# Editing an antibody Fv against ribosomal protein bS16

The antibody covered a surface of helices and adjoining loops in the C-terminal part of small ribosomal subunit protein bS16, from the Microgenomates group. Leucines and alanines lay there among lysines and other polar residues.

Target sequence: MALRIKLSRIGRTNDPKYRIIVAEAKSKRNTKYVDKIGFYDPIPNPHVLTVNSEKLAYWLSKGAQLTEGTSKLLKKHAKATAISA

Starting Fv: VH: QVQLKESGPGLVAPSQSLSITCTVSGFSLTSYGVHWVRQPPGKGLEWLGVIFSGGTTAYNSALMSRLSINRDNSKSQVFLKLNSLQTDDTAIYYCARGPPYLLFAMDYWGQGTLVTVSA VL: DIQMTQSPASLSASVGETVTITCRASENVYLILAWYQHKQGKSPQLLVYNADYLAEGVPSRFSGSGSGTQFSLKINSLQPEDFGSYYCQHNNKMPFTFGGGTKLEIK

Predicted starting complex, target first:
């Protein structure tokens, strides 16, 4: 079973918000998921990003793969952390 | 100041088990993952496995039948055990910290400990 | 498992030269690629994470680039302290595998 850690859009038009979810790669339904591991709201300043690092680690240990959208989001957050440190 | 230090047996006989302790300071094992990596003489780095902040482990596929990683959070220690040693398990063994915000890239490493597997 | 292939396996260069080391992944690892330096007698050191972010304290003459399956580490104006071995590693999915390494020798 190939699992992906990906973004799932929620919220209304002009009010985008995202779940970070674990889902099967063959799933044709973007809203179906095995687990939710985070949340991203790009509207506030600063943006709100929460990631359950324990769940992230768990699903990586089960062979889940970060997708392009998730990898870009987490990369952006990591750079901001590095700058402030 | 983040530090990791490996402590191992030095010399071990084939068919026996290897036990190495990584003692960490400057961070909590409940917030960061710890990886194990080895380098055989004249060869490259080989990732062995990781224990994540929640206690979940993952291992190198080729070694997973012989390898286990455990920890004691109260002592800030991570343990590597490798069973059924062969001479090609001779290597310098490292532990390294893997922050989730670096997507578990290894930002701080121990000094390494040489383990020689020889009759 | 994702295989990481580095080239060249070894490289000789003079101080002041610019060198480039490449890393190829057998599957898409998107941006989740790190570079490490390993000097003899020392522990490895993180140079680059997430393909092109420089780790704290790493000189700006180092830079990473690439995405997907093709990645490069570039060292501008090579210094004597840069000799040693360089490794790429992906962290996109388990297991996290290293490339075979590139030994950089200073003439």
């Amino acid at each position: 079973m190939a699992l992906r850690i990906k973004l799932s859009r929620i919220g209304r038009t002009n009010d985008p918000k995202y779940r970070i979810i674990v889902a099967e790669a063959k799933s044709k339904r973007n809203t179906k998921y095995v687990d939710k591991i985070g949340f991203y709201d790009p509207i506030p300043n600063p943006h709100v990003l929460t990631v359950n690092s324990e769940k992230l680690a768990y699903w990586l240990s089960k062979g889940a793969q970060l997708t392009e959208g998730t990898s870009k989001l987490l990369k952006k957050h990591a750079k901001a952390t590095a700058i402030s440190a | 100041q983040v530090q990791l230090k490996e402590s191992g047996p030095g010399l071990v006989a084939p068919s026996q088990s290897l036990s190495i302790t990584c003692t960490v300071s400057g961070f909590s094992l409940t917030s960061y993952g710890v990886h194990w990596v080895r380098q055989p003489p004249g060869k490259g780095l080989e990732w062995l496995g990781v224990i994540f902040s929640g206690g979940t482990t993952a291992y190198n596929s080729a070694l997973m039948s012989r390898l286990s990683i455990n920890r004691d959070n109260s002592k800030s220690q991570v343990f590597l055990k490798l069973n059924s040693l062969q001479t090609d398990d001779t290597a310098i063994y490292y532990c390294a910290r893997g922050p989730p915000y670096l997507l578990f890239a290894m930002d701080y490493w121990g000094q390494g400990t040489l383990v020689t597997v020889s009759a | 498992d994702i295989q990481m292939t580095q080239s060249p396996a070894s490289l000789s260069a003079s101080v002041g030269e610019t060198v480039t080391i490449t890393c190829r992944a057998s599957e898409n690892v998107y941006l989740i690629l790190a570079w490490y330096q390993h000097k003899q007698g020392k522990s490895p050191q993180l140079l680059v994470y997430n393909a092109d972010y420089l780790a704290e304290g790493v000189p700006s003459r180092f830079s990473g680039s690439g995405s997907g399956t093709q990645f490069s580490l570039k060292i501008n104006s090579l210094q004597p302290e840069d000799f040693g071995s360089y490794y790429c590693q992906h962290n996109n999915k388990m297991p996290f595998t290293f490339g075979g390494g590139t030994k950089l020798e200073i003439k």

Nothing here was measured: all structures and outcomes were computed predictions. Antibody residues are labelled HC (heavy chain) or LC (light chain), and residues without either label belong to the target. Numbering runs sequentially along each chain, without an antibody numbering scheme. Each round was built on, and compared with, the best design so far, called the baseline.

## Round 1: HC Y101E and LC Y49D

HC Y101, in CDR-H3, rested against T81, while the framework residue LC Y49 grazed A78. With both made acidic, the design was expected to be a far weaker binder. No reliable complex emerged, and the loss could not be assigned to either edit, so both tyrosines stayed.

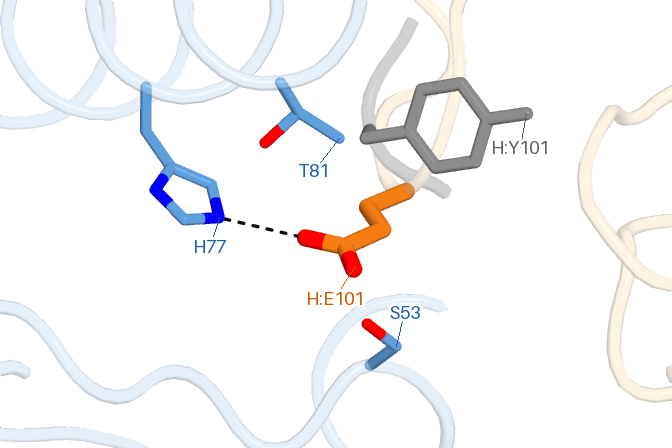
HC Y101E is shown with S53, H77 and T81, the old side chain in gray, the new one in orange and target residues in blue. Only one of the repeated predictions is pictured each time, with dashes for its possible hydrogen bonds; a bond that most other predictions lack is treated as absent in the text.

## Round 2: HC F52Y

This edit added a hydroxyl to HC F52, a CDR-H2 ring lying against A57 on a target helix. It was predicted to be damaging and was dropped. The binding geometry became uncertain; perhaps the rigid ring held its new hydroxyl where there was little room.

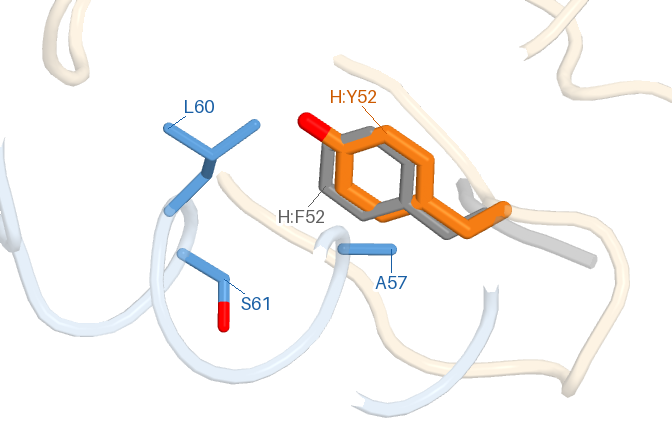
HC F52Y appears beside target residues A57, L60 and S61.

## Round 3: HC F52L and HC F104L

Leucine replaced both HC F52, which touched A57, and HC F104 of CDR-H3, which covered L56, A57 and L60. A much weaker binder was expected, and the baseline stood. The Fv could not be placed with confidence. Leucine is hydrophobic but lacks a broad, flat face, which one or both positions may have missed.

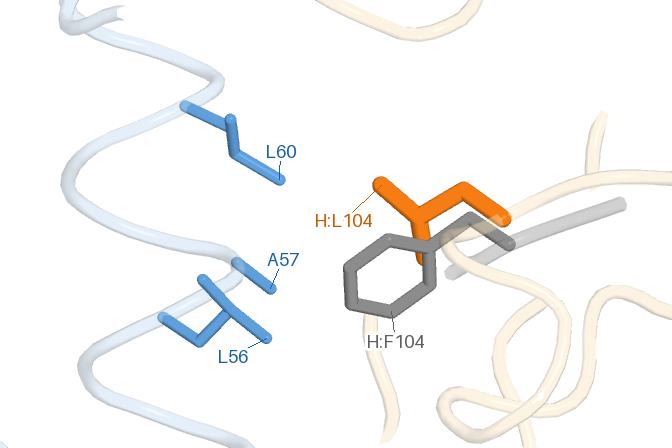
HC F104L is drawn with L56, A57 and L60 of the target.

## Round 4: LC L31I

LC L31, in CDR-L1, lay against the helix residues K72 and K75 and was exchanged for its isomer, isoleucine. The edit was predicted to be severely damaging, so leucine remained. There was no dependable model to inspect, but branching closer to the backbone may have crowded the loop. Equal size does not ensure equal fit.

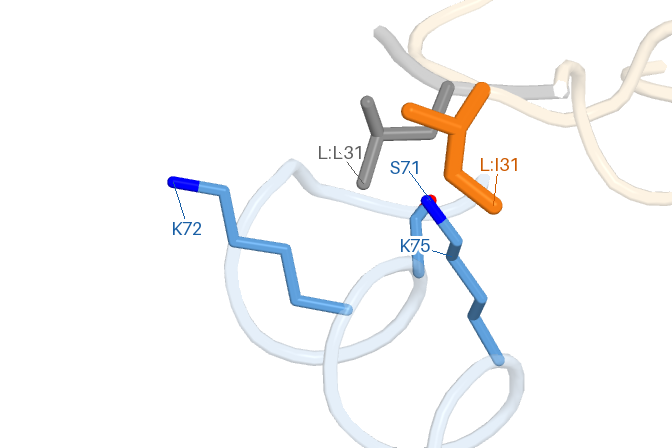
LC L31I is seen with target residues S71, K72 and K75.

## Round 5: LC Y30F

LC Y30 of CDR-L1, which stretched along L66, T67 and E68, had its hydroxyl removed. This was predicted to be tolerated, with no gain to carry forward. Phenylalanine met the same residues, suggesting that the ring did most of the work.

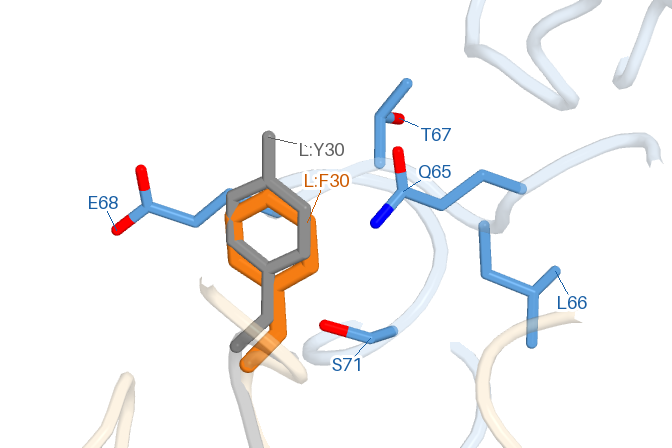
LC Y30F is shown with the target stretch Q65 to E68, and S71.

## Round 6: HC Y101D

Aspartate replaced HC Y101, the CDR-H3 tyrosine against T81. The result was expected to be a stronger binder and became the baseline. The aspartate only brushed A78 and T81, so contacts did not explain the gain, though a negative charge may have suited this lysine-rich region. That cast suspicion on LC Y49D in round 1, without clearing the longer glutamate used there.

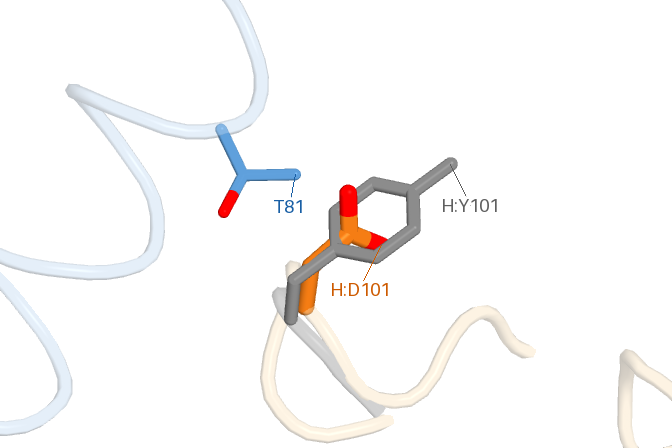
HC Y101D is pictured with target residue T81.

## Round 7: LC Y30E

The ring of LC Y30, alongside L66, T67 and E68, was swapped for glutamate. The edit was predicted to be highly damaging and was discarded. No trustworthy arrangement was found. Plausibly, the edit both removed a packing surface and brought a negative charge close to the acidic E68.

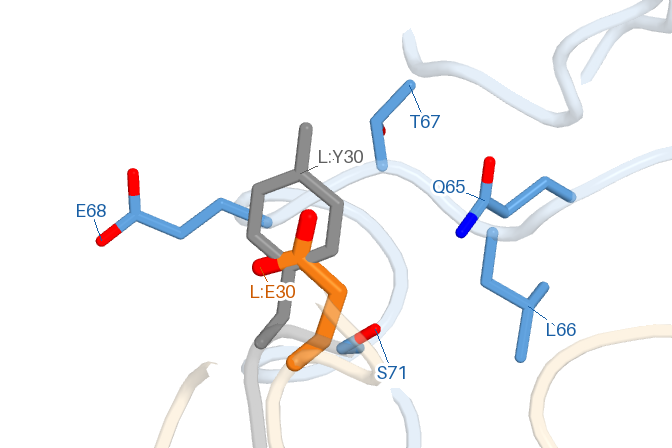
LC Y30E appears with target residues Q65 to E68 and S71.

## Round 8: HC F52I and LC Y30L

Aliphatic side chains replaced HC F52, on A57, and LC Y30, on L66 through E68. This design was expected to be a weaker binder and was set aside. HC I52 reached A57 and Y58, while LC L30 met L66, E68 and S71. Elsewhere, HC A58 lost S61, HC F104 lost L56, and the LC N28 backbone lost its hydrogen bond to Q65. Either edit may have shifted how the Fv sat.

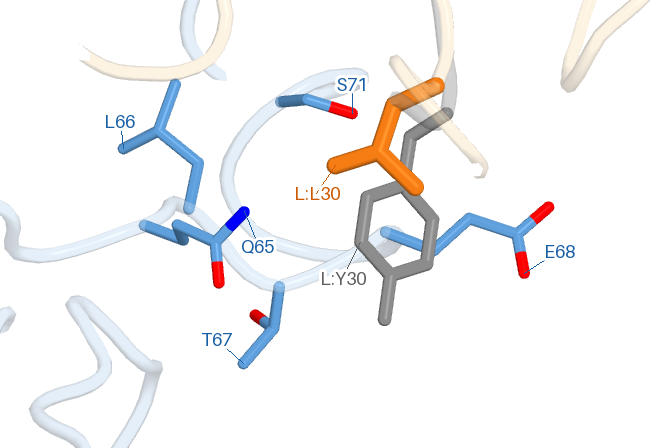
LC Y30L is drawn beside target residues Q65 to E68 and S71.

## Round 9: LC N50V

LC N50, in CDR-L2, leaned on K75 and hydrogen-bonded to it through its own backbone. Changing it to valine was predicted to be advantageous, and the edit joined HC Y101D in the baseline. Both interactions persisted, since a backbone bond needs no polar side chain. Valine may have been a better partner for the hydrocarbon stem of the lysine.

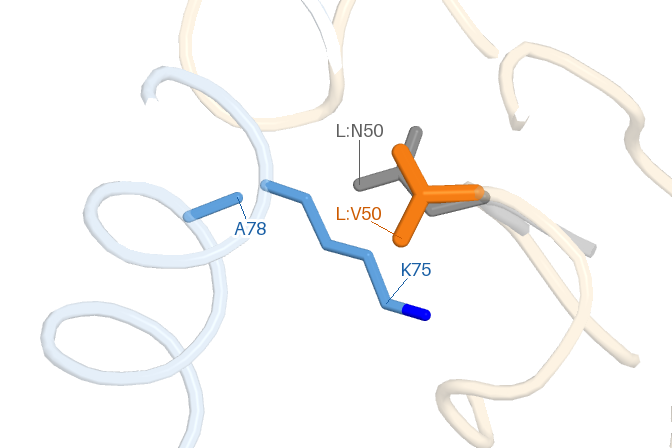
LC N50V is shown with K75 and A78 of the target.

## Round 10: HC G54K and HC F104W

HC G54 of CDR-H2, in marginal contact with E54, became lysine, and HC F104, over L56, A57 and L60, became tryptophan. The pair was predicted to be damaging and was not kept. The lysine lay against E54, but the tryptophan met L74 instead of the former patch, and HC P100 lost S53. The larger ring may not have fitted, although its effect was not isolated.

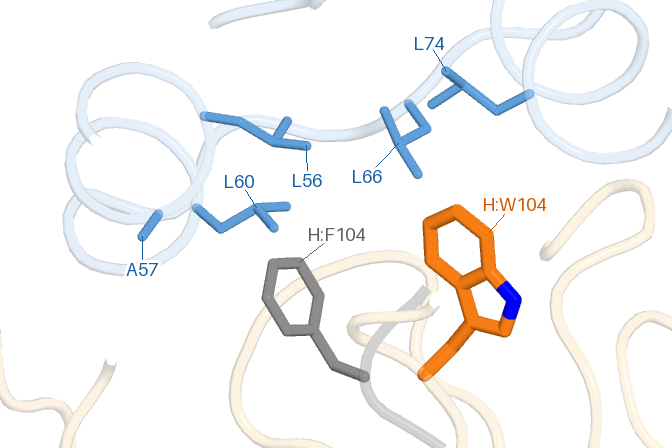
HC F104W is seen among target residues L56, A57, L60, L66 and L74.

## Round 11: LC K93A

LC K93, a CDR-L3 residue resting on Q65 in a target loop, was shortened to alanine. A weaker binder was expected, so lysine stayed. Alanine still touched Q65, leaving the cause unclear; the lost length or positive charge might have mattered.

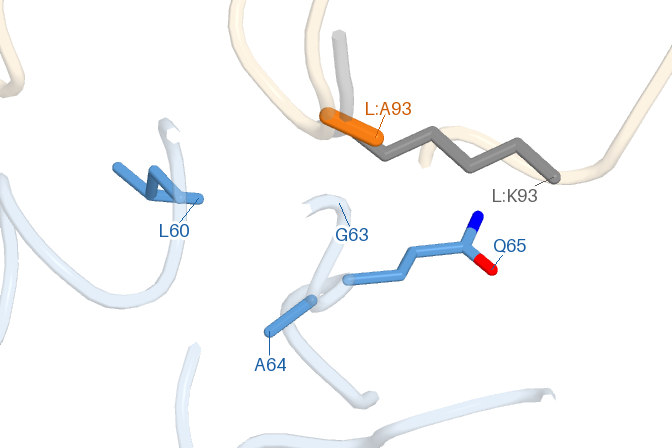
LC K93A appears with target residues L60, G63, A64 and Q65.

## Round 12: HC S53A

Alanine replaced HC S53, a CDR-H2 serine that skimmed E54. The edit was predicted to be neutral, and the baseline was unchanged. Alanine made no consistent target contact, implying that the serine hydroxyl had contributed little.

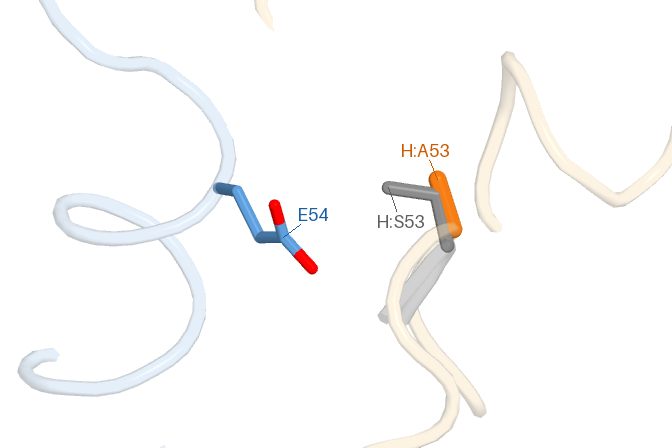
HC S53A is pictured with target residue E54.

## Round 13: HC G54K and LC Y53D

Lysine at HC G54, near E54, was paired with aspartate at LC Y53. That CDR-L2 tyrosine had hydrogen-bonded to the K75 backbone and lain across K75, A78 and K79. The combination was expected to be a far weaker binder and was rejected. Its placement was unresolved. Losing the tyrosine's broad contact was a plausible cause, though that edit was never tested alone.

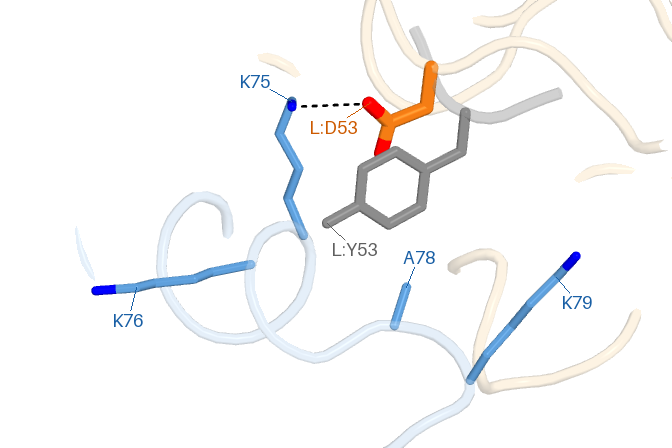
LC Y53D is drawn with target residues K75, K76, A78 and K79.

## Round 14: HC G54K and LC V50N

HC G54, at the fringe of E54, again became lysine, while LC V50, against K75, reverted to asparagine. Together they were predicted to be very damaging, and neither was adopted. The lysine reached E54, and the asparagine kept both interactions with K75. Contacts thus offered no explanation, but round 9 suggested that giving up valine was part of the cost.

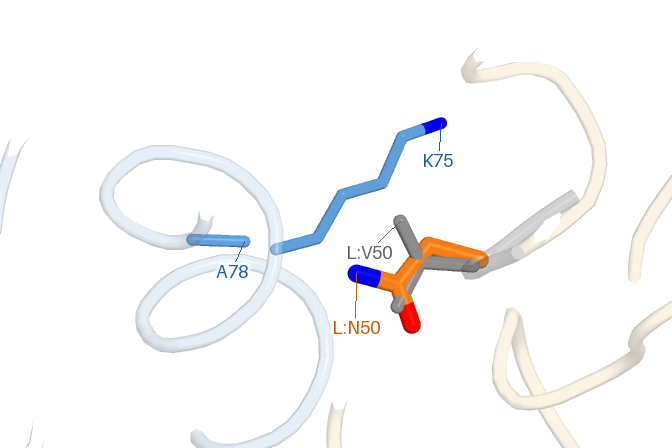
LC V50N is shown beside target residues K75 and A78.

## Round 15: HC G54K and LC K93A

The same edit to HC G54, near E54, accompanied alanine in place of LC K93, the neighbour of Q65. This variant was expected to be a weaker binder, leaving the baseline intact. HC K54 touched E54 and LC A93 retained Q65. The outcome resembled that of LC K93A alone, so placing a lysine by the glutamate apparently brought no rescue.

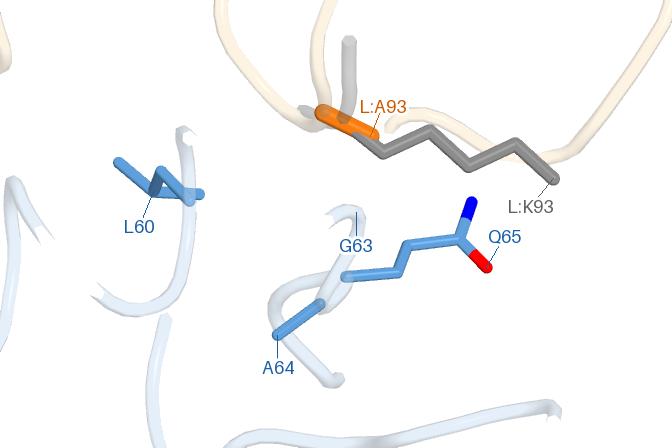
LC K93A is seen with L60, G63, A64 and Q65 of the target.

## Round 16: LC K93R

Arginine took the place of LC K93 against Q65. It was predicted to be tolerated but no better, and lysine was retained. Arginine touched G63 as well as Q65. Taken with the alanine result, this suggested that either long, positive side chain would serve.

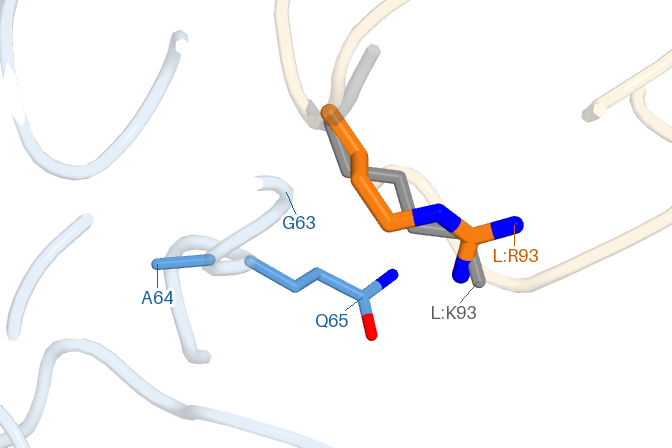
LC K93R appears beside target residues G63, A64 and Q65.

## Round 17: HC F52Q and HC L102I

HC F52, by now touching A57 and S61, became glutamine, and HC L102, a CDR-H3 residue without a lasting target contact, became isoleucine. The pair was predicted to be advantageous and entered the baseline. Glutamine stayed against A57 and hydrogen-bonded to its backbone and to S61. HC T56 gained contact with S61, while LC N28 lost its backbone bond to Q65.

A flexible amide may have reached polar partners that the tyrosine of round 2 could not. HC I102 still had no regular target contact, but it could have helped by shaping its loop.

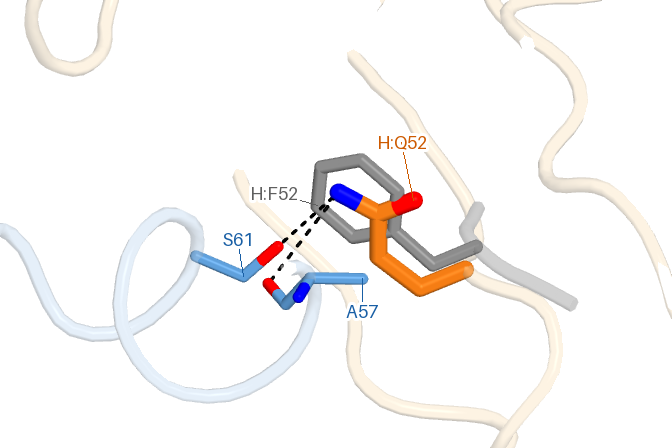
HC F52Q is drawn with target residues A57 and S61.

## Round 18: HC F104W and LC K93A

Tryptophan replaced HC F104 over L56, A57 and L60, and alanine replaced LC K93 beside Q65. A far weaker binder was expected, and both edits were dropped. No convincing complex was obtained. An oversized ring may have compounded the cost already seen for the alanine.

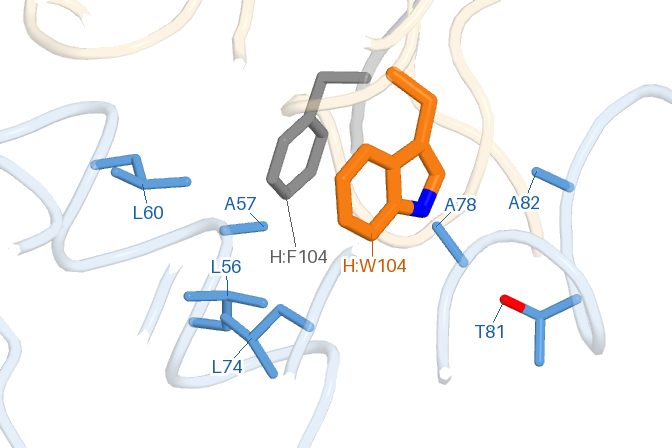
HC F104W is shown with target residues including L56, A57, L60 and L74.

## The resulting design

The best design overall carried HC F52Q, HC Y101D, HC L102I and LC N50V. It was expected to be a far stronger binder than the starting Fv, and its interface was modelled with confidence.

Final Fv: VH: QVQLKESGPGLVAPSQSLSITCTVSGFSLTSYGVHWVRQPPGKGLEWLGVIQSGGTTAYNSALMSRLSINRDNSKSQVFLKLNSLQTDDTAIYYCARGPPDILFAMDYWGQGTLVTVSA VL: DIQMTQSPASLSASVGETVTITCRASENVYLILAWYQHKQGKSPQLLVYVADYLAEGVPSRFSGSGSGTQFSLKINSLQPEDFGSYYCQHNNKMPFTFGGGTKLEIK

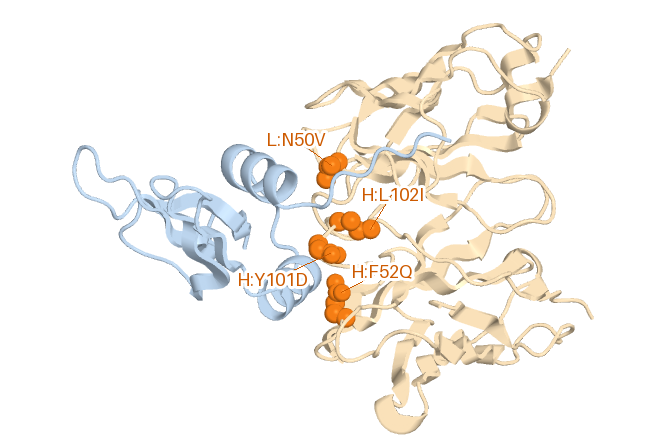
The whole final complex is shown with the target in pale blue, the binder in pale orange and side chains that differ from the start as orange spheres.

## What this target wanted from a binder

Along the helix bearing L56 to S61, the predictions favored hydrophobic packing with hydrogen bonding beside it. HC F104 covered L56, A57 and L60, while HC Q52, introduced together with HC I102, bonded to A57 and S61. Designs with leucine or tryptophan at HC 104 fared worse, although each also carried another edit.

Around Q65 to E68, the predictions favored an aromatic ring at LC 30, with or without a hydroxyl, and lysine or arginine at LC 93. Around K75, they preferred leucine to isoleucine at LC 31 and valine to asparagine at LC 50. LC Y53 and LC Y49 appeared worth keeping, as they hydrogen-bonded to the backbones of K75 and K79, respectively, in the final model. The LC D52 salt bridge to K75 and the LC N92 hydrogen bonds to Q65 and L66 also lined the interface, but went untested.

The main thing to avoid was adding charge without regard to position. Aspartate was predicted to be advantageous at HC 101, where it made little contact, yet every design with an acid at LC 30, LC 49 or LC 53 was expected to be a far weaker binder. Nor did the predictions favor any design with lysine at HC 54, despite the opposite charge of nearby E54.